# Reading side chains: a minibinder against an octanoyltransferase

An arginine, long and positively charged, sits in the opening loop of the target, the BPL/LPL catalytic domain of octanoyltransferase from Deinococcus radiodurans.

Target sequence: VGGRPTLLLVEHPAVLTLGRKAQEGENIVVTREYLAAQGIDVFAVERGGDVTYHGPGQLVAYAIFPVGRRVRDFLRLLENAVVTALGTLGLPDARPNPGYAGVYVDPREINGKTYDQKICSIGVAIKQNVALHGIGLNVCTNLDHFDLIVPCGLTDTQMTSVQREYDLRGLGSVSMEQAKKALTDAFALTFADYD

Starting minibinder, 94 residues: RRRRFEDLSPEEQRRVRRRRRRERRRHLRVLREALEELLRLGEFKLNVPMWGRDGGILRQEAWIFVREMTDEESMRIRERIMERLTRRMEEDDQ

Computed backbone of the complex, before any changes:
Amino acid sequence: VGGRPTLLLVEHPAVLTLGRKAQEGENIVVTREYLAAQGIDVFAVERGGDVTYHGPGQLVAYAIFPVGRRVRDFLRLLENAVVTALGTLGLPDARPNPGYAGVYVDPREINGKTYDQKICSIGVAIKQNVALHGIGLNVCTNLDHFDLIVPCGLTDTQMTSVQREYDLRGLGSVSMEQAKKALTDAFALTFADYD
Amino acid sequence: RRRRFEDLSPEEQRRVRRRRRRERRRHLRVLREALEELLRLGEFKLNVPMWGRDGGILRQEAWIFVREMTDEESMRIRERIMERLTRRMEEDDQ
């Protein structure tokens, strides 16, 4: 294999990134003046998908991996790595959702309506058969910042984090260092045979 | 499943070497683009775990906090990261 898979673990300042489907910022529900007052910058990026949020407490992983022509298989491997990491972190209910990118935990019923609980966003760009971008795992993320966007038009989905799930289950605190180790180990396992 | 590189004909070896060089160039270009994007987004914390030849994790890179760096300082950090990652790939090609 010509390229060596590279994982970049990143924690961003609070930003909104505009994917290819949202370059005009059409899914940001507040003014740019409001965002500036909150210290939240807006950037266009080449990632697939819509707008998303990155900020302190979110563990972002750029998986700079050769992909070839099987992008769907690659995305499934990313989901599997995240599921494995979340299992290590004590969330065995973590799973992908057929039909939607990302990793979820058990849904919750609120006022008689069931809401999917999304804990990790997944999106890549493929450039010359190499993936760019990857995942955003909410570890102890300020989830209120997701209220500044309409996440992919999903009305039955709430964002959650490892820390929120811990709070609900009485599991104490999670650190970014724990999440980094769990995710790194999970990538090593999941991509052990990857060429 | 695959034959060893040393067991290939000279013609097959040349084709493999050309393919490997192209793949390495693509990977480094995208990696550089990713690092340039990260620096454009402002300050960040970066950790770069590296896998060994056997798929195990060899080491973790130090976190790099780039807030308030000049453009020149930012370029130097980017080049150091790229050099380290490039060296790693060349070792795997050996």

All structures here, and all verdicts on whether binding rises, falls or holds, are computed rather than measured. Each mutant is built from and compared with the reference, the best design so far. Replacements are always in the binder, and target residues are labelled as such.

## 1. Phe44Trp

Binder Phe44 lies in a loop of the starting design, which cannot be reliably placed on the target. Is predicted binding worse or better with Phe44Trp?

Prediction: Worse. The mutant cannot be placed either, so no contact explains the cost of the larger ring. Phe44 stays.

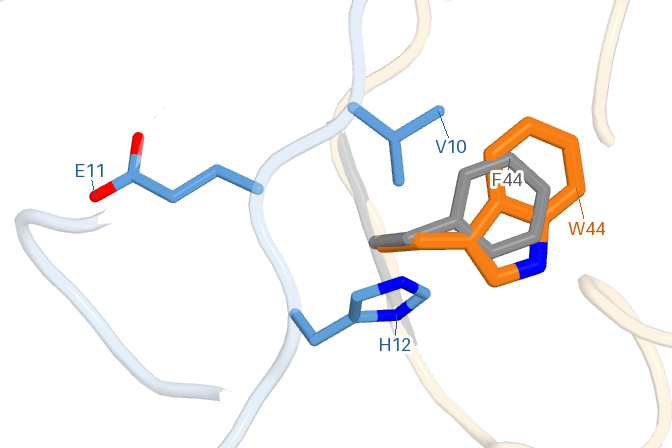
Phe44Trp, with the old side chain in gray, the new one in orange, and target Val10, Glu11 and His12 in blue. Here and below, any dashes link polar atoms that lie close in one sampled model; a bond that most other predictions lack is treated as absent in the text.

## 2. Gly52Glu

Binder Gly52 is a loop residue with no established partners. How does Gly52Glu change modelled binding?

Prediction: It probably erodes binding, and Gly52 remains. The pose is still uncertain, though losing glycine's flexibility could strain the loop.

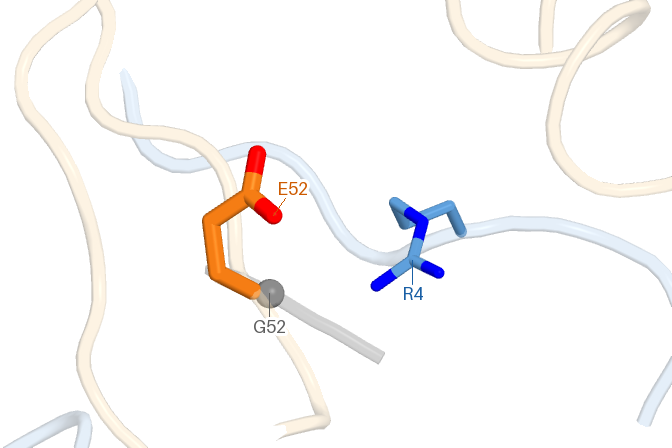
Gly52Glu with target Arg4.

## 3. His27Leu

Binder His27 sits in the first helix, its contacts undetermined. If His27Leu were made, would predicted binding suffer?

Prediction: Yes, binding would suffer, so His27 is kept. Leucine's side chain cannot form hydrogen bonds, but without a trustworthy pose that explanation is tentative.

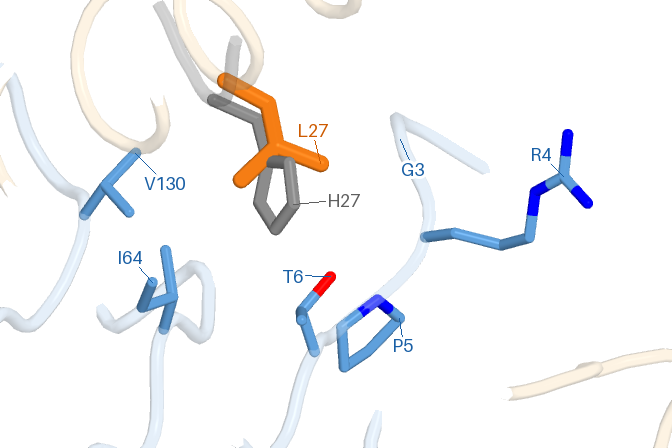
His27Leu among target Gly3, Arg4, Ile64 and Val130.

## 4. Glu33Asp

Binder Glu33, on the same helix, has no assignable contacts. Is modelled binding worse or better with Glu33Asp?

Prediction: Neither; it is about unchanged. Placement remains unclear, and keeping the negative charge may make this a mild replacement. The reference retains Glu33.

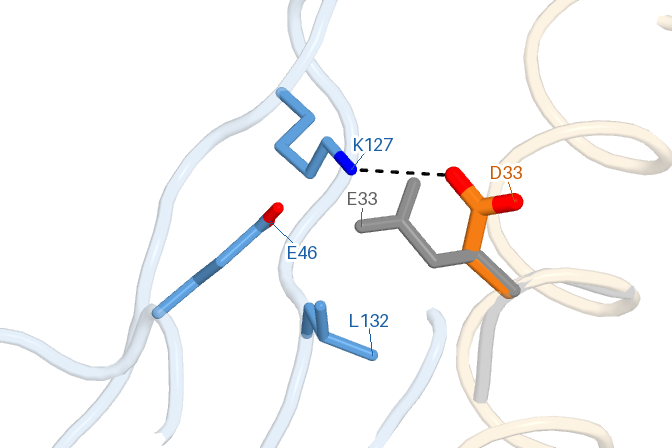
Glu33Asp with target Glu46, Lys127 and Leu132.

## 5. Leu41Glu/Phe44Lys/Lys45Gln/Glu83Arg

These positions lie in the binder's first helix, a loop, the first strand and the second helix, respectively, with partners unknown. What does Leu41Glu/Phe44Lys/Lys45Gln/Glu83Arg do to computed binding?

Prediction: It weakens binding, and the set is dropped. No dependable pose emerges. Trading hydrophobic side chains for charges may hurt, but no single replacement can be blamed.

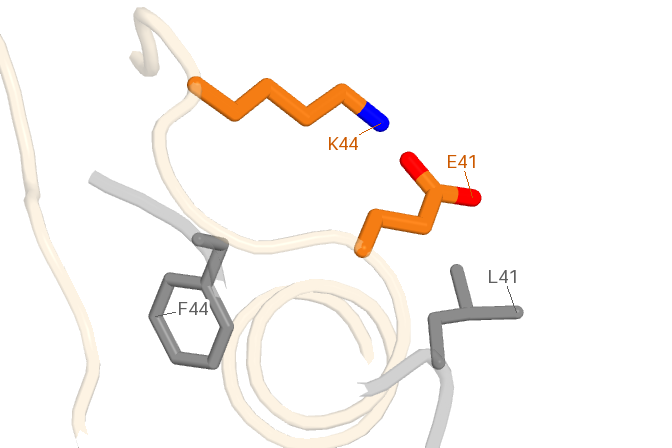
Leu41Glu/Phe44Lys, with the old binder superimposed on the new pose.

## 6. Leu41Thr

Binder Leu41 ends the first helix, its target neighbours unresolved. Would predicted binding suffer with Leu41Thr?

Prediction: Yes, it would, and Leu41 stays. The complex is again uncertain; threonine's smaller hydrophobic surface or poorer fit to helices might be responsible.

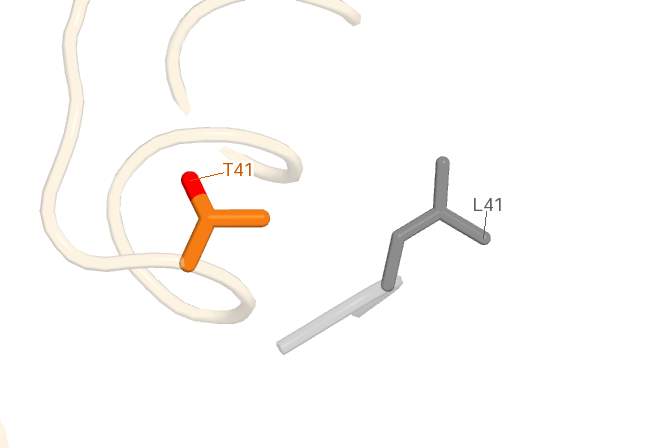
Leu41Thr, with the old binder overlaid on the new pose.

## 7. Trp51Phe

Binder Trp51, in the first strand, has no established contacts. Is computed binding worse or better with Trp51Phe?

Prediction: Better, and this mutant becomes the reference. It has a credible pose, with Phe51 nestled against target Pro5, Leu7, Phe65, Phe187 and Ala188. Its backbone hydrogen-bonds to target Arg4 and the backbone of target Pro5. The smaller ring plausibly fits this hydrophobic pocket while letting the strand lie close.

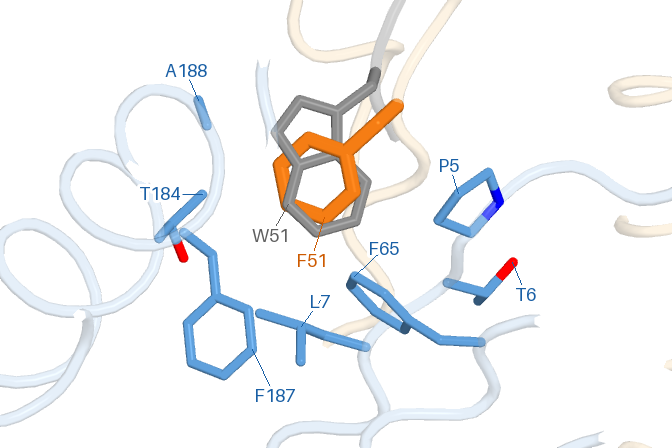
Trp51Phe amid target Pro5, Leu7, Phe65, Phe187 and Ala188.

## 8. Leu41Tyr

Binder Leu41 rests against target His12 and Phe43. How does Leu41Tyr alter predicted binding?

Prediction: It erodes binding, so the reference stands. Tyrosine keeps those partners and adds target Pro13, but binder Arg26 leaves target Gln128 and binder Ile57 leaves target Thr184. Other contacts form too, leaving the cause unclear.

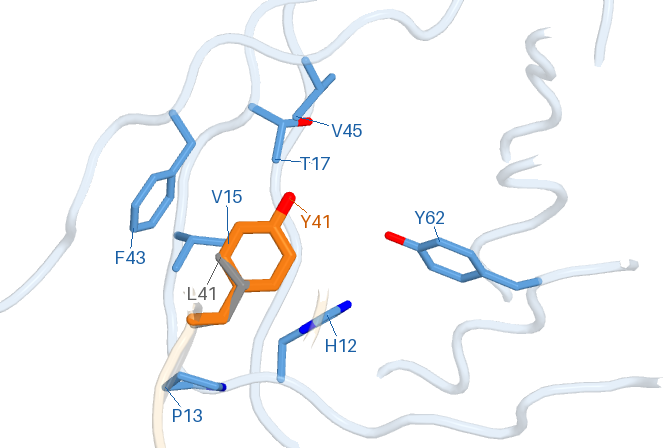
Leu41Tyr with target His12, Pro13 and Phe43.

## 9. Asn47Leu

Binder Asn47 touches target Leu9, pairs with its backbone and hydrogen-bonds to target Lys180. If Asn47Leu were made, would modelled binding suffer?

Prediction: Yes, and the pose becomes unreliable. Leucine cannot supply asparagine's polar side-chain bonding, which may help align the strand. Asn47 is retained.

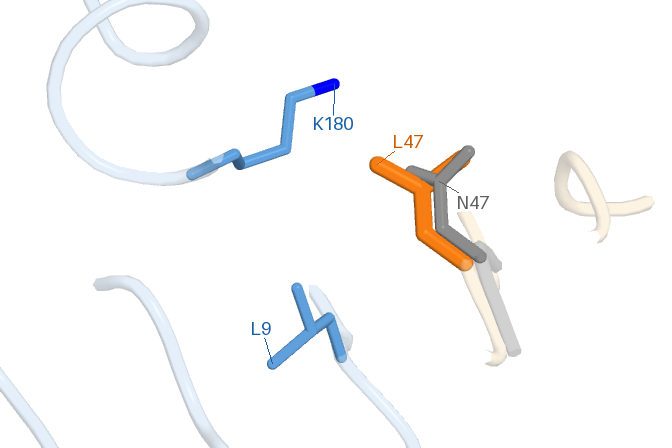
Asn47Leu with target Leu9 and Lys180.

## 10. Ala34Tyr

Binder Ala34, in the first helix, lies against target Tyr62. Is predicted binding worse or better with Ala34Tyr?

Prediction: Far worse, with no convincing placement left. The helix probably approaches the target's strands too closely here to admit an aromatic ring. Ala34 stays.

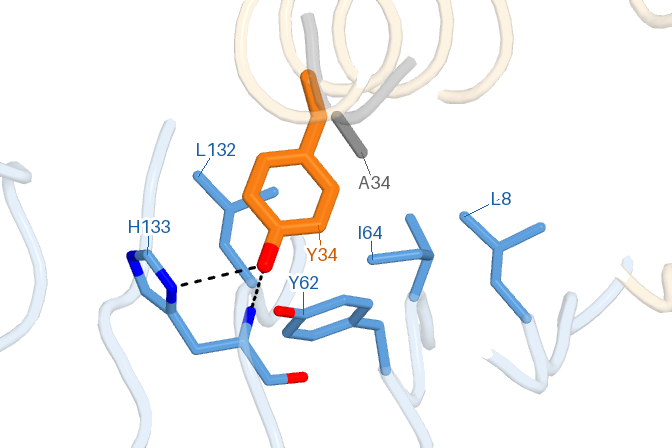
Ala34Tyr among target Leu8, Tyr62, Ile64 and Leu132.

## 11. Asp92Met

Binder Asp92, in the second helix, forms a salt bridge with target Arg4. How does Asp92Met affect computed binding?

Prediction: It lowers binding, so Asp92 remains. Methionine touches target Arg4 and hydrogen-bonds to it through the backbone, but offers no countercharge. Binder Asn47, Pro49 and Phe51 also lose hydrogen bonds to target Lys180, Leu7 and Pro5, respectively. Both the missing charge and the loosened strand may contribute.

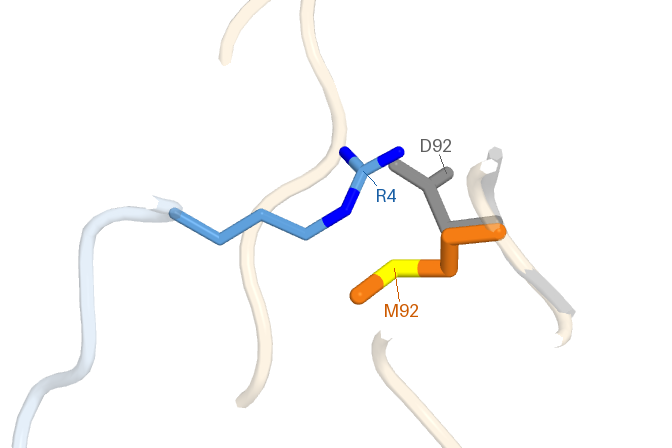
Asp92Met beside target Arg4.

## 12. Val30Lys

Binder Val30, in the first helix, tucks against target Lys127, Val130 and Leu132. Would modelled binding suffer with Val30Lys?

Prediction: Yes, severely, and the binder can no longer be placed with confidence. Lysine likely forces a charge into a hydrophobic patch beside a like-charged target residue. Val30 is kept.

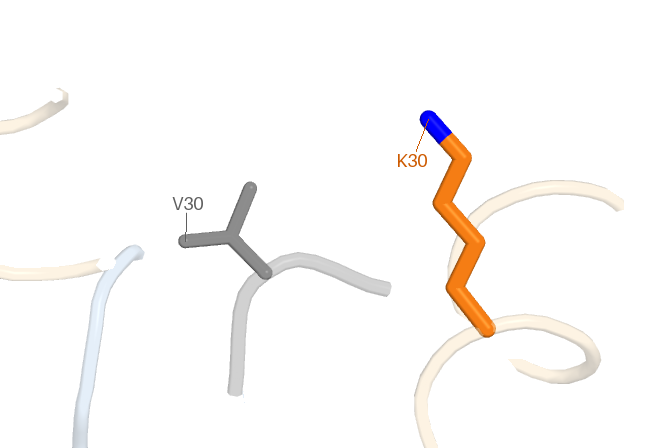
Val30Lys, with the old binder superimposed on the new pose.

## 13. Pro49Ile

Binder Pro49, in the first strand, pairs with the backbone of target Leu7 and contacts target Leu7, Leu9 and Thr184. Is predicted binding worse or better with Pro49Ile?

Prediction: Far better, making this the reference. Isoleucine preserves the backbone pairing and still touches target Leu9 and Thr184. In the helix, binder Leu31 gains target Thr6, while binder Ala34, Glu37 and Leu38 lose contacts. Contacts alone therefore do not explain the gain. More likely, a β-branched residue with a backbone NH suits the strand better than proline does.

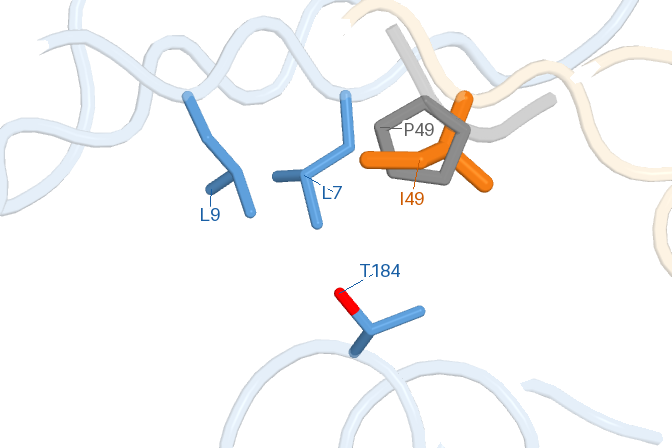
Pro49Ile with target Leu7, Leu9 and Thr184.

## 14. Leu35Trp

Binder Leu35, in the first helix, meets target Leu8. What does Leu35Trp do to modelled binding?

Prediction: It erodes binding, and Leu35 stays. Tryptophan finds no lasting target partner, and binder His27 parts from target Pro66 and Val130. The bulky ring may unsettle the helix.

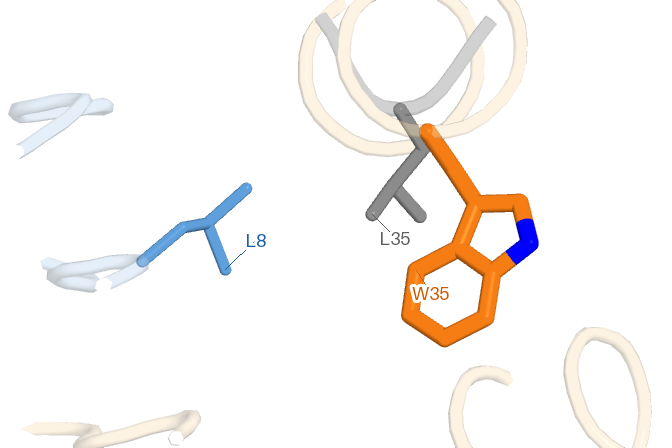
Leu35Trp with target Leu8.

## 15. Glu23Asp/Leu41Tyr/Glu43Ala/Val48Ile

In the binder's first helix, Glu23 hydrogen-bonds to the backbone of target Gly2, and Leu41 contacts target His12, Thr17 and Phe43. Binder loop residue Glu43 touches target Val10, and binder strand residue Val48 touches target Leu8. If Glu23Asp/Leu41Tyr/Glu43Ala/Val48Ile were made, would computed binding suffer?

Prediction: No, binding would actually improve, and all four replacements enter the reference. Tyr41 keeps leucine's partners and adds target Val45, Ile48 stays on target Leu8, and Asp23 and Ala43 only graze the target. Better packing may help, but no replacement can be singled out: Leu41Tyr alone was unfavorable in an earlier reference.

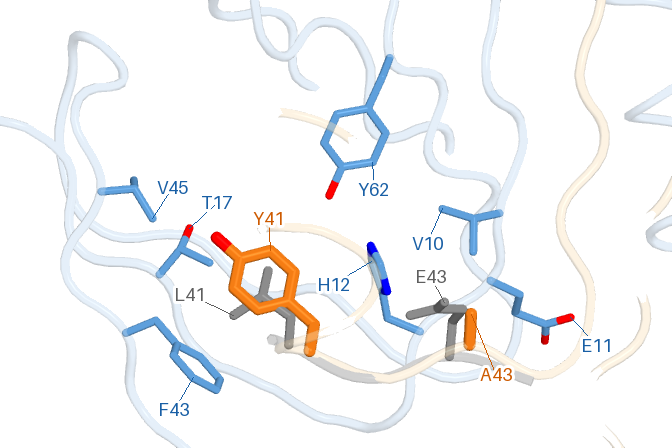
Leu41Tyr/Glu43Ala with target Val10, His12, Thr17, Phe43 and Val45.

## 16. His27Gln

Binder His27 contacts target Gly3, Ile64, Phe65, Pro66 and Val130, and hydrogen-bonds to the backbones of target Arg4 and Ile64. Is predicted binding worse or better with His27Gln?

Prediction: Neither; it holds roughly steady, and His27 remains. Glutamine's packing is limited to target Gly3 and Val130, yet it reproduces the hydrogen bonds. Given leucine's poorer result in the starting design, those bonds may matter more than the ring.

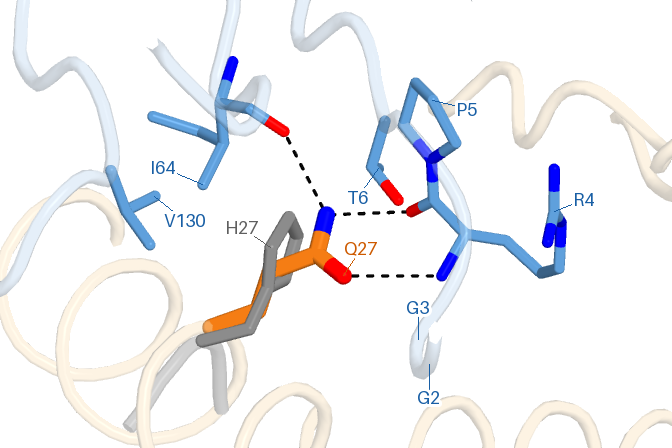
His27Gln among target Gly3, Arg4, Ile64 and Val130.

## 17. Tyr41Met/Gly42Met/Asp54Phe/Asp92Gln

Binder Tyr41 lies against target His12, Thr17, Phe43 and Val45. In the binder's loops, the Gly42 backbone hydrogen-bonds to target His12, and Asp54 brushes target Ala192. Binder Asp92 salt-bridges target Arg4. How does Tyr41Met/Gly42Met/Asp54Phe/Asp92Gln change modelled binding?

Prediction: It weakens binding, and the reference stands. Met41 keeps only target His12 and Phe43, Met42 trades the hydrogen bond for contact with target Pro13, and Gln92 touches target Arg4 without a salt bridge. Phe54 gains a backbone hydrogen bond with target Ala192. The losses probably outweigh the gains, though their effects cannot be separated.

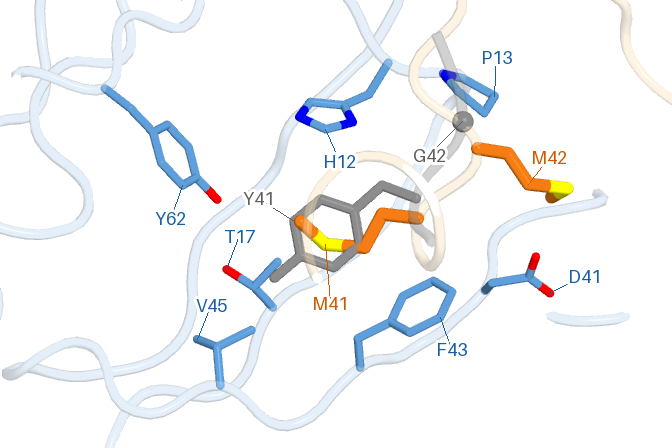
Tyr41Met/Gly42Met with target His12, Pro13, Thr17 and Phe43.

## 18. Phe51Lys

Binder Phe51 sits against target Pro5, Phe65 and Ala188, its backbone bonded to target Arg4 and Pro5. Would predicted binding suffer with Phe51Lys?

Prediction: Yes, slightly, so Phe51 is kept. Lysine retains target Pro5 but leaves target Phe65 and Ala188, instead hydrogen-bonding to the backbones of target Phe191, Ala192 and Tyr194. These bonds may partly repay the lost hydrophobic contact.

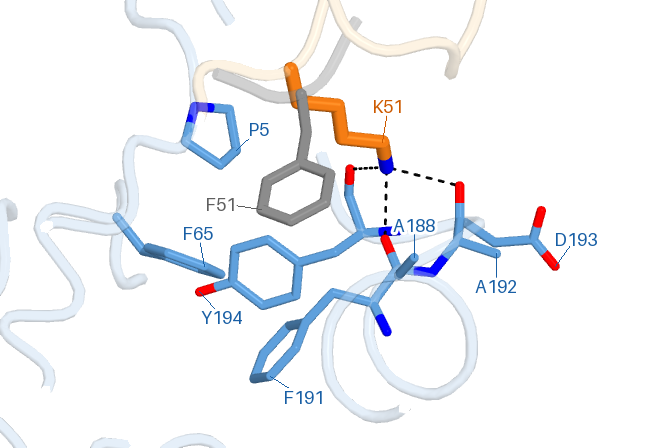
Phe51Lys with target Pro5, Phe65, Phe191, Ala192 and Tyr194.

## What this target wants from a binder

The best design is mutant 15, which carries Glu23Asp/Leu41Tyr/Glu43Ala/Val48Ile/Pro49Ile/Trp51Phe and is predicted to bind far better than the start.

Final sequence: RRRRFEDLSPEEQRRVRRRRRRDRRRHLRVLREALEELLRYGAFKLNIIMFGRDGGILRQEAWIFVREMTDEESMRIRERIMERLTRRMEEDDQ

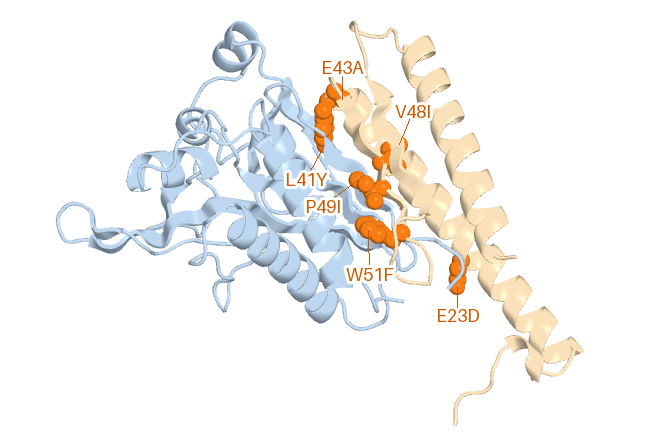
The whole final complex, with the target pale blue, the binder pale orange and side chains that differ from the start as orange spheres.

The predictions favor a binder strand paired with the backbone of target Pro5, Leu7 and Leu9. That strand does best with polar asparagine at 47, strand-forming isoleucine at 49 and phenylalanine at 51.

On the binder's first helix, they favor a hydrogen-bonding side chain at 27, a compact hydrophobic one at 30, a small one at 34 and leucine at 35. Tyrosine at 41 is supported only alongside its accompanying replacements. On the second helix, an acidic residue at 92 complements target Arg4.

In the binder, the predictions argue most strongly against lysine at 30, a bulky ring at 34 and proline at 49. They also disfavor tryptophan at 35, 44 or 51, leucine at 27 or 47, and removing the charge that faces target Arg4.